The target is the Co-chaperone DjlA N-terminal domain-containing protein from Myxococcota.

Target sequence: MPHPQAMSMLRILAGLSWSDGVLAESERANLERLIGATALDDDERARASAWLSEAVVFDEKLVADLSENQRLATYQAAVRLAIGDLDLAEAERAFLEELRQALDIDADTAREIADGVSRPTG

Starting nanobody, numbered sequentially along the chain: QVQLQESGGGLVQPGGSLRLSCAASGSISSFNAMGWYRQPPGKQREWVATINYRGETKYADSVKGRFAISRDNAKNTVYLQMNDLKPEDTAVYYCNAGRGIRQSWGQGTQVTVSS

A model of the two together, with the target as the first chain:
């Protein structure tokens, strides 16, 4: 069963991980874990796994088929990836702000998402 | 709005070399990463090489050891030196530059490796 929205979300997250043109080992491991946790068919899993070794750039068409909830989930996942390495590079910060705008998420909602990610949920 | 223009493509024999250039209409120091992609005949565009603002480089396995990406910020130009060319390197080569989610692409330059 194809999962096209999951593939779009994962490619956006791969784009974040590659945002400064290289994929650090910690970013690779995080992206690999996320791909492994996502329900994908075999063809989709092979394509997503290639992003661990091939540079990925963002494409605005990726957001077109995402629902509002999927857009919010994508942004939350992006913040988790960026914060998880504890050293938010300028490239990642710029990517997150532009992603917020492309996903049509207002600044207050984005701040609530970032605050929730920084503070473990009880 | 920075525009990118590739040059240096052409016809070359197997084992030969070419140097591609990608000239930007403005400063390239503002981009987080620049790179080269290629689209072989009848296939999807694929990544070739990337250089970031710190000068770090990455290459696709198929070109590692044969291709070298570099940049000259004073000339606002990125280069791809392609050595030991093979028929499978035949493609349209595209320059890319990115900052945040925004990407700029060149129009492409044809490289044909054939006897």
């Amino acid at each position: 069963m194809p999962h096209p929205q999951a593939m779009s979300m994962l490619r956006i997250l791969a784009g974040l991980s590659w945002s400064d043109g290289v994929l650090a080992e910690s970013e690779r491991a995080n992206l690999e874990r996320l791909i492994g946790a996502t329900a994908l068919d075999d063809d989709e899993r092979a394509r997503a796994s290639a992003w661990l070794s091939e540079a990925v750039v963002f494409d605005e068409k990726l957001v077109a088929d995402l629902s509002e909830n999927q857009r919010l989930a994508t942004y939350q996942a992006a913040v988790r990836l960026a914060i998880g390495d504890l050293d938010l590079a300028e490239a990642e910060r710029a990517f997150l702000e532009e992603l917020r705008q492309a996903l049509d998420i207002d600044a207050d909602t984005a701040r609530e998402i970032a605050d929730g990610v920084s503070r473990p949920t009880g | 709005q920075v525009q990118l223009q590739e040059s240096g493509g052409g016809l070359v024999q197997p084992g030969g070399s070419l140097r591609l250039s990608c000239a930007a209409s403005g400063s390239i120091s503002s981009f987080n990463a620049m790179g080269w992609y290629r689209q072989p005949p009848g296939k999807q565009r694929e990544w070739v090489a990337t250089i970031n603002y710190r000068g770090e480089t990455k290459y696709a396995d198929s070109v590692k050891g044969r291709f070298a990406i570099s940049r000259d910020n004073a000339k606002n130009t990125v280069y791809l030196q392609m050595n030991d060319l093979k028929p499978e390197d035949t493609a349209v080569y595209y320059c890319n530059a990115g900052r945040g989610i925004r990407q700029s692409w060149g129009q492409g330059t044809q490289v044909t490796v054939s006897s």

All structures and binding effects described here are computed, not measured.

Problem: How does the starting nanobody, our first reference, respond to A33L in CDR1 and E56Q in CDR2?

Solution: Predicted affinity is far lower. Binder A33 only grazes target D20 and G21, and binder E56 grazes target V22, yet the mutant has no reliable pose. Leucine may be too bulky beside this target loop.

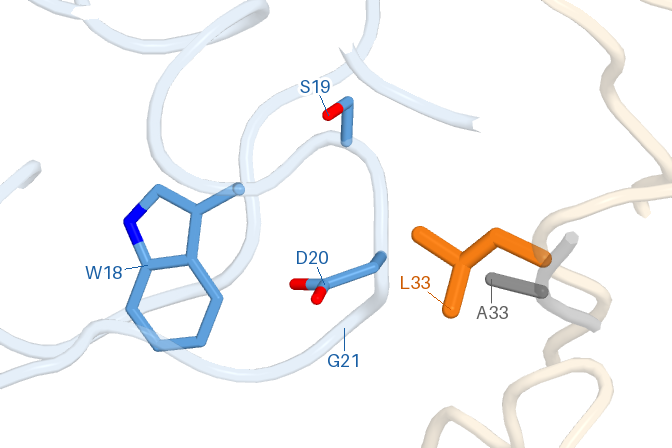
A33L near target W18, S19, D20 and G21, with the old side chain gray, the new one orange and target residues blue. Throughout, dashed lines are the polar contacts of just the one model drawn; only those that persist from model to model count as bonds in the text.

Problem: What do R54K in CDR2 and I101L in CDR3 do?

Solution: The mutant ranks worse. Binder R54 forms a salt bridge with target D20, which the shorter lysine loses. Leucine, like isoleucine, rests against target F58, F95, E98 and L99, so the missing bridge is the likelier cause.

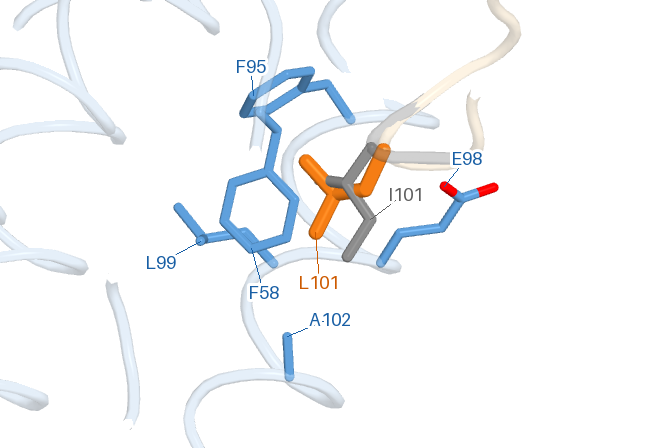
I101L with target F58, F95, E98 and L99.

Problem: What about N32Y in CDR1 with G100R in CDR3?

Solution: The pair is predicted to be severely damaging. In the reference, binder N32 sits against target A91, and binder G100 skims target A94, F95 and E98. No dependable pose emerges, perhaps because the larger side chains crowd this helix.

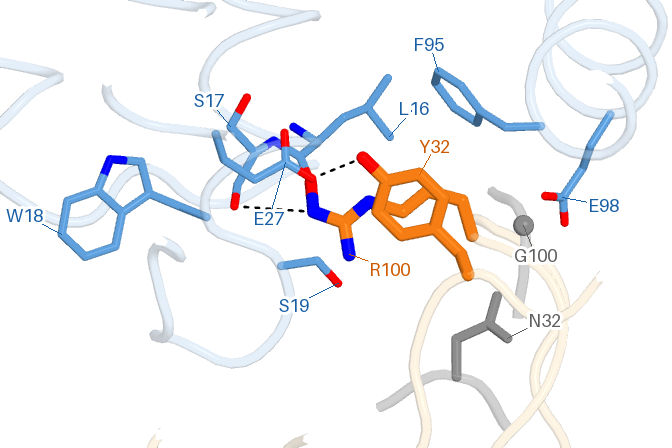
G100R and N32Y with target residues including W18, S19, F95 and E98.

Problem: How do two CDR3 serines, G100S and Q103S, fare?

Solution: They rank far worse, and the mutant's placement is uncertain. Serine shortens binder Q103, which leans on target V57, and adds a side chain where binder G100 lies near the target helix. Either could be responsible.

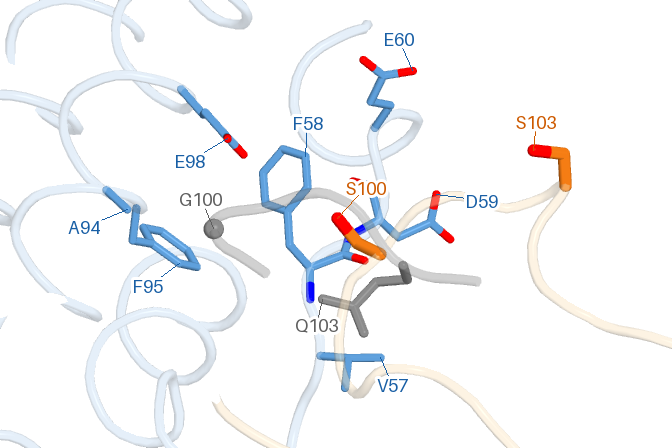
G100S and Q103S, overlaid on the earlier pose, near target V57, F58, A94, F95 and E98.

Problem: What follows from Y53R in CDR2 and G98Q in CDR3?

Solution: Predicted affinity is higher, making this mutant the reference. Binder position 53 gives up a faint contact with target D20, while binder Q98 now brushes target S19 and V57. Elsewhere, the binder's framework W47 meets target W18, and its T50 hydrogen-bonds to the backbone of target G21. The benefit may therefore be indirect.

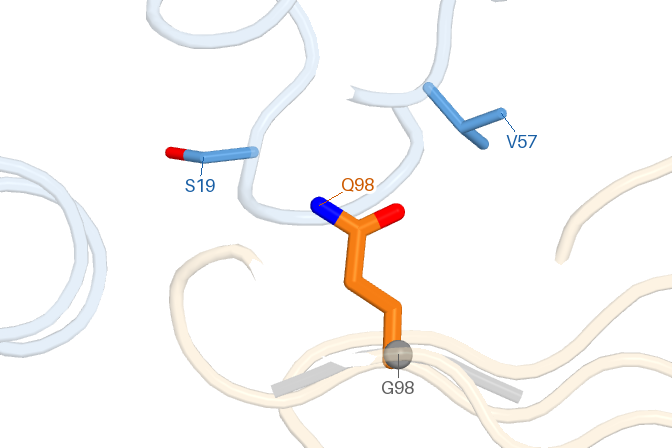
G98Q with target S19 and V57.

Problem: What happens with G100S and R102S in CDR3?

Solution: This mutant ranks worse. Both positions previously had only light contacts. Binder S100 now presses against target A94 and E98, and both serines hydrogen-bond to E98, S102 through a backbone bond. However, binder T50 loses its bond to target G21, so local gains may come at a cost elsewhere.

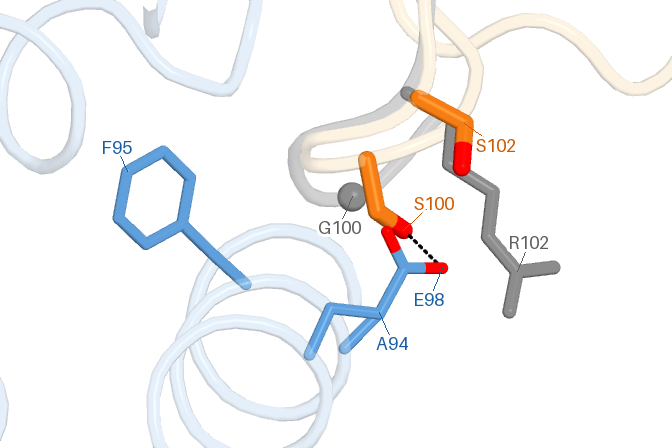
G100S and R102S with target A94, F95 and E98.

Problem: How does N32M combine with T50L in CDR2?

Solution: Predicted affinity is much lower, and no convincing pose is found. Methionine replaces the binder's small amide beside target A91. Leucine lacks threonine's hydroxyl, which plausibly costs the hydrogen bond to target G21.

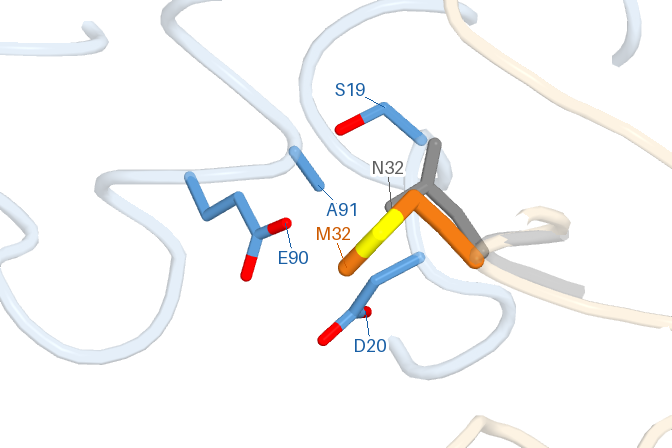
N32M near target S19, D20, E90 and A91.

Problem: And N32H with T50S?

Solution: These substitutions are predicted to be advantageous, and both enter the reference. Binder H32 keeps the contact with target A91 and also reaches target E90, lying against it and forming a hydrogen bond. Binder S50 preserves the bond to target G21. Histidine's polar ring seems suited to the acidic neighbor, though its effect is not isolated.

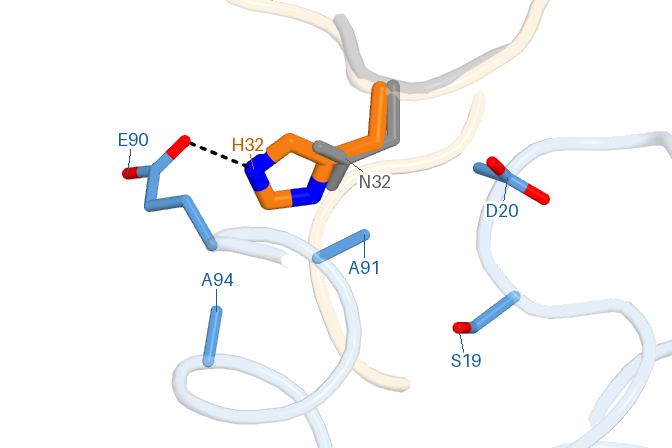
N32H with target D20, E90, A91 and A94.

Problem: What is the effect of H32K with S50T?

Solution: The mutant ranks far worse and lacks a trustworthy pose. Threonine at binder position 50 bonded to target G21 in earlier references, so suspicion falls on lysine. Despite its complementary charge, it may not reproduce histidine's fit against target E90 and A91.

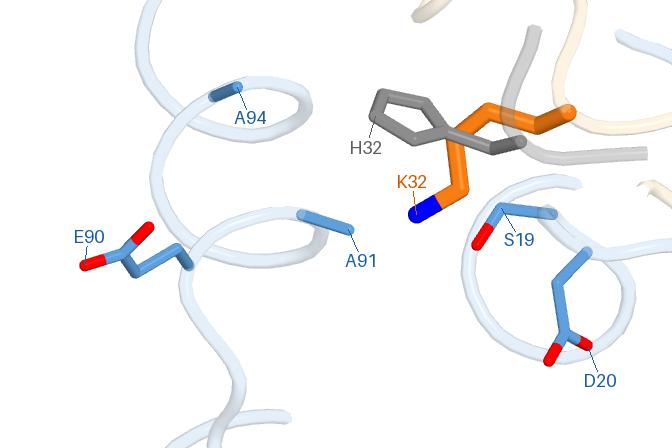
H32K near target D20, E90, A91 and A94.

Problem: What do R53S and K58Q do in CDR2?

Solution: The mutant ranks better and becomes the reference. Binder R53 has by now acquired a salt bridge with target E90, which serine gives up. Binder Q58 retains lysine's contacts with target W18 and V22 and adds a hydrogen bond to the backbone of target L23. That bond may outweigh the loss.

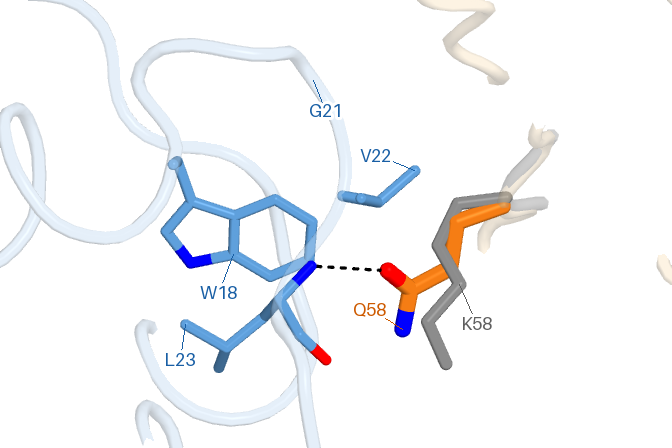
K58Q with target W18, G21, V22 and L23.

Problem: How about A33K with Q58M?

Solution: A large drop in affinity is predicted, with no reliable pose. Binder A33 now sits snugly against target D20, perhaps leaving no room for lysine. Methionine also lacks the amide with which binder Q58 can bond to target L23.

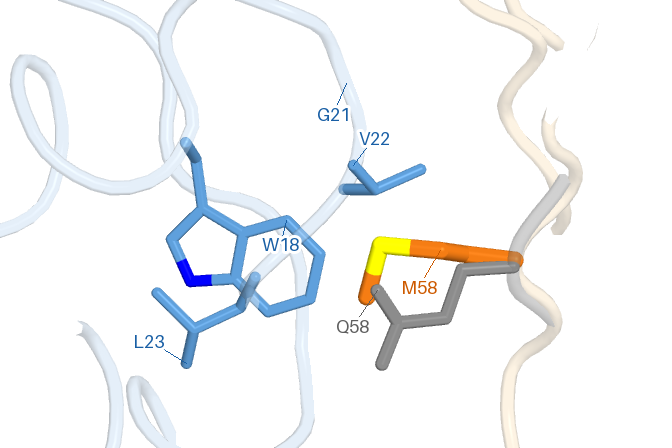
Q58M, overlaid on the earlier pose, near target W18, G21, V22 and L23.

Problem: What comes of N52S in CDR2 and I101N?

Solution: Together they are predicted to be very damaging. Binder N52 rests on target D20, whereas serine only grazes D20 and V22. Binder N101 keeps target F58 but loses F95, L99 and E98, including the backbone bond. A polar amide probably suits this largely hydrophobic patch poorly. Binder H32 also moves from target E90 and A91 to D20, and new contacts with target V57 and S19 do not compensate.

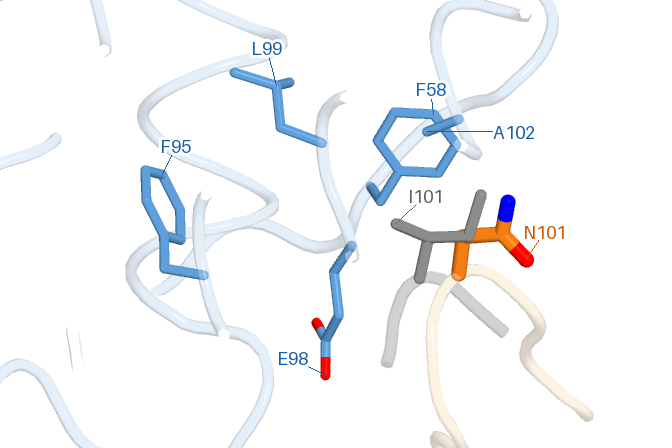
I101N with target F58, F95, E98 and L99.

Problem: How does H32R fare alongside I101L?

Solution: Predicted affinity is far lower. Leucine again preserves isoleucine's contacts. Binder R32 keeps target A91 but trades E90 for D20, and the salt bridges from binder R54 to target D20 and binder R99 to target E90 disappear. Arginine may disturb this polar network, even though binder R102 gains a backbone bond to target E98.

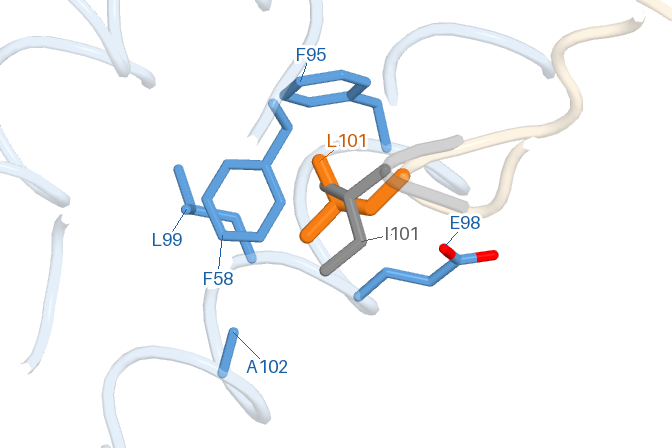
I101L with target F58, F95, E98, L99 and A102.

Problem: What happens with N52Y and I101M?

Solution: The mutant ranks much worse, and its pose is unresolved. Tyrosine may overfill the space that binder N52 occupies beside target D20. Flexible methionine may also fit target F58, F95 and L99 less well than isoleucine.

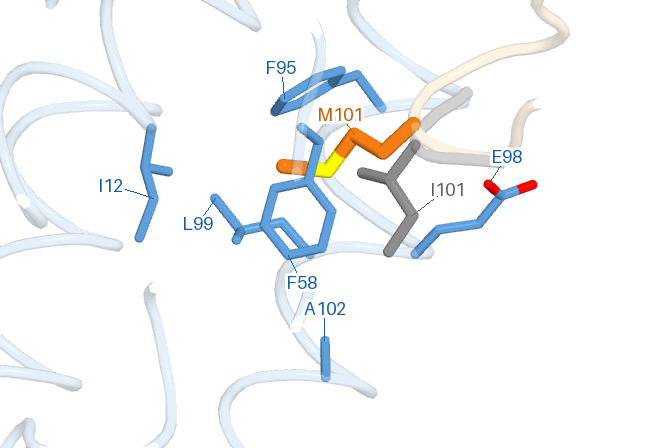
I101M, overlaid on the earlier pose, near target I12, F58, F95, E98 and L99.

Problem: What about A33K with I101Y?

Solution: Heavy damage is predicted, and the model cannot place the binder with confidence. Both substitutions enlarge residues already in close contact, binder A33 with target D20 and binder I101 with the hydrophobic patch. Crowding at either site could explain it.

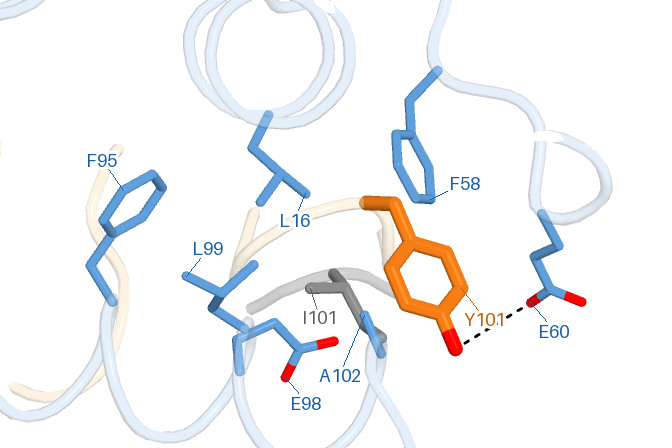
I101Y near target L16, F58, F95, E98 and L99.

Problem: How do Q58Y and R102K affect the reference?

Solution: They rank far worse. Binder Y58 still contacts target W18 and V22 but loses the backbone bond to L23. Binder K102 keeps arginine's salt bridge with target E98 without nestling against it. Both losses may matter, though they seem modest for so large a decline.

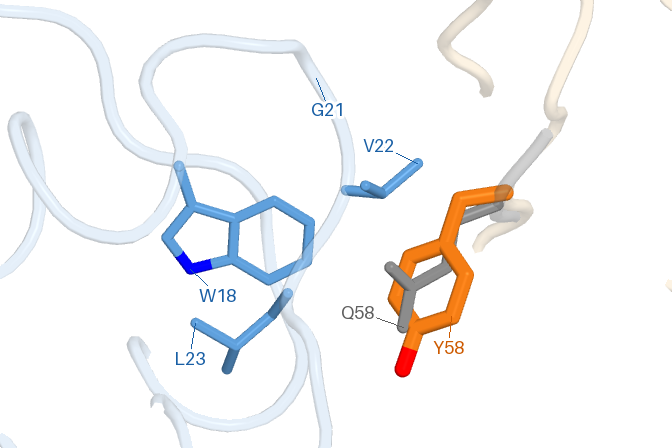
Q58Y with target W18, G21, V22 and L23.

The best design carries N32H, T50S, Y53S, K58Q and G98Q. It ranks far better than the start and has a confidently predicted interface.

Final sequence: QVQLQESGGGLVQPGGSLRLSCAASGSISSFHAMGWYRQPPGKQREWVASINSRGETQYADSVKGRFAISRDNAKNTVYLQMNDLKPEDTAVYYCNAQRGIRQSWGQGTQVTVSS

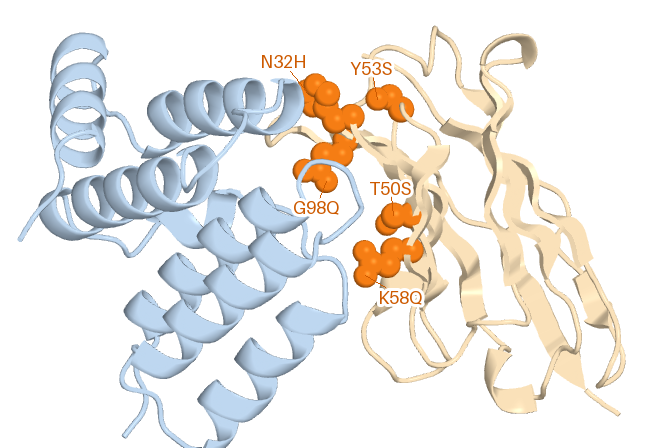
The final complex, with the target pale blue, the binder pale orange and side chains that differ from the start as orange spheres.

The predictions favor a binder that combines hydrophobic contact with well-placed polar groups. Binder I101 covers target F58, F95 and L99, while binder W47 lies against target W18, E54 and A55, and binder Q103 against target V57. Along the target's D20 to L23 loop, the favored binder residues are a small A33, a compact N52, a hydroxyl at 50 for target G21 and glutamine at 58 for target L23.

The target's acidic D20, E90 and E98 pair with binder R54, R99 and R102 respectively, and binder H32 adds a hydrogen bond to E90. Positive charge alone is not enough, as mutants with lysine at binder positions 32, 33, 54 or 102, or arginine at 32, all rank worse. The predictions also argue against bulk at binder positions 33, 50 and 52, and against replacing G100 or I101. Because every mutant carries two substitutions, these single-position preferences remain inferences.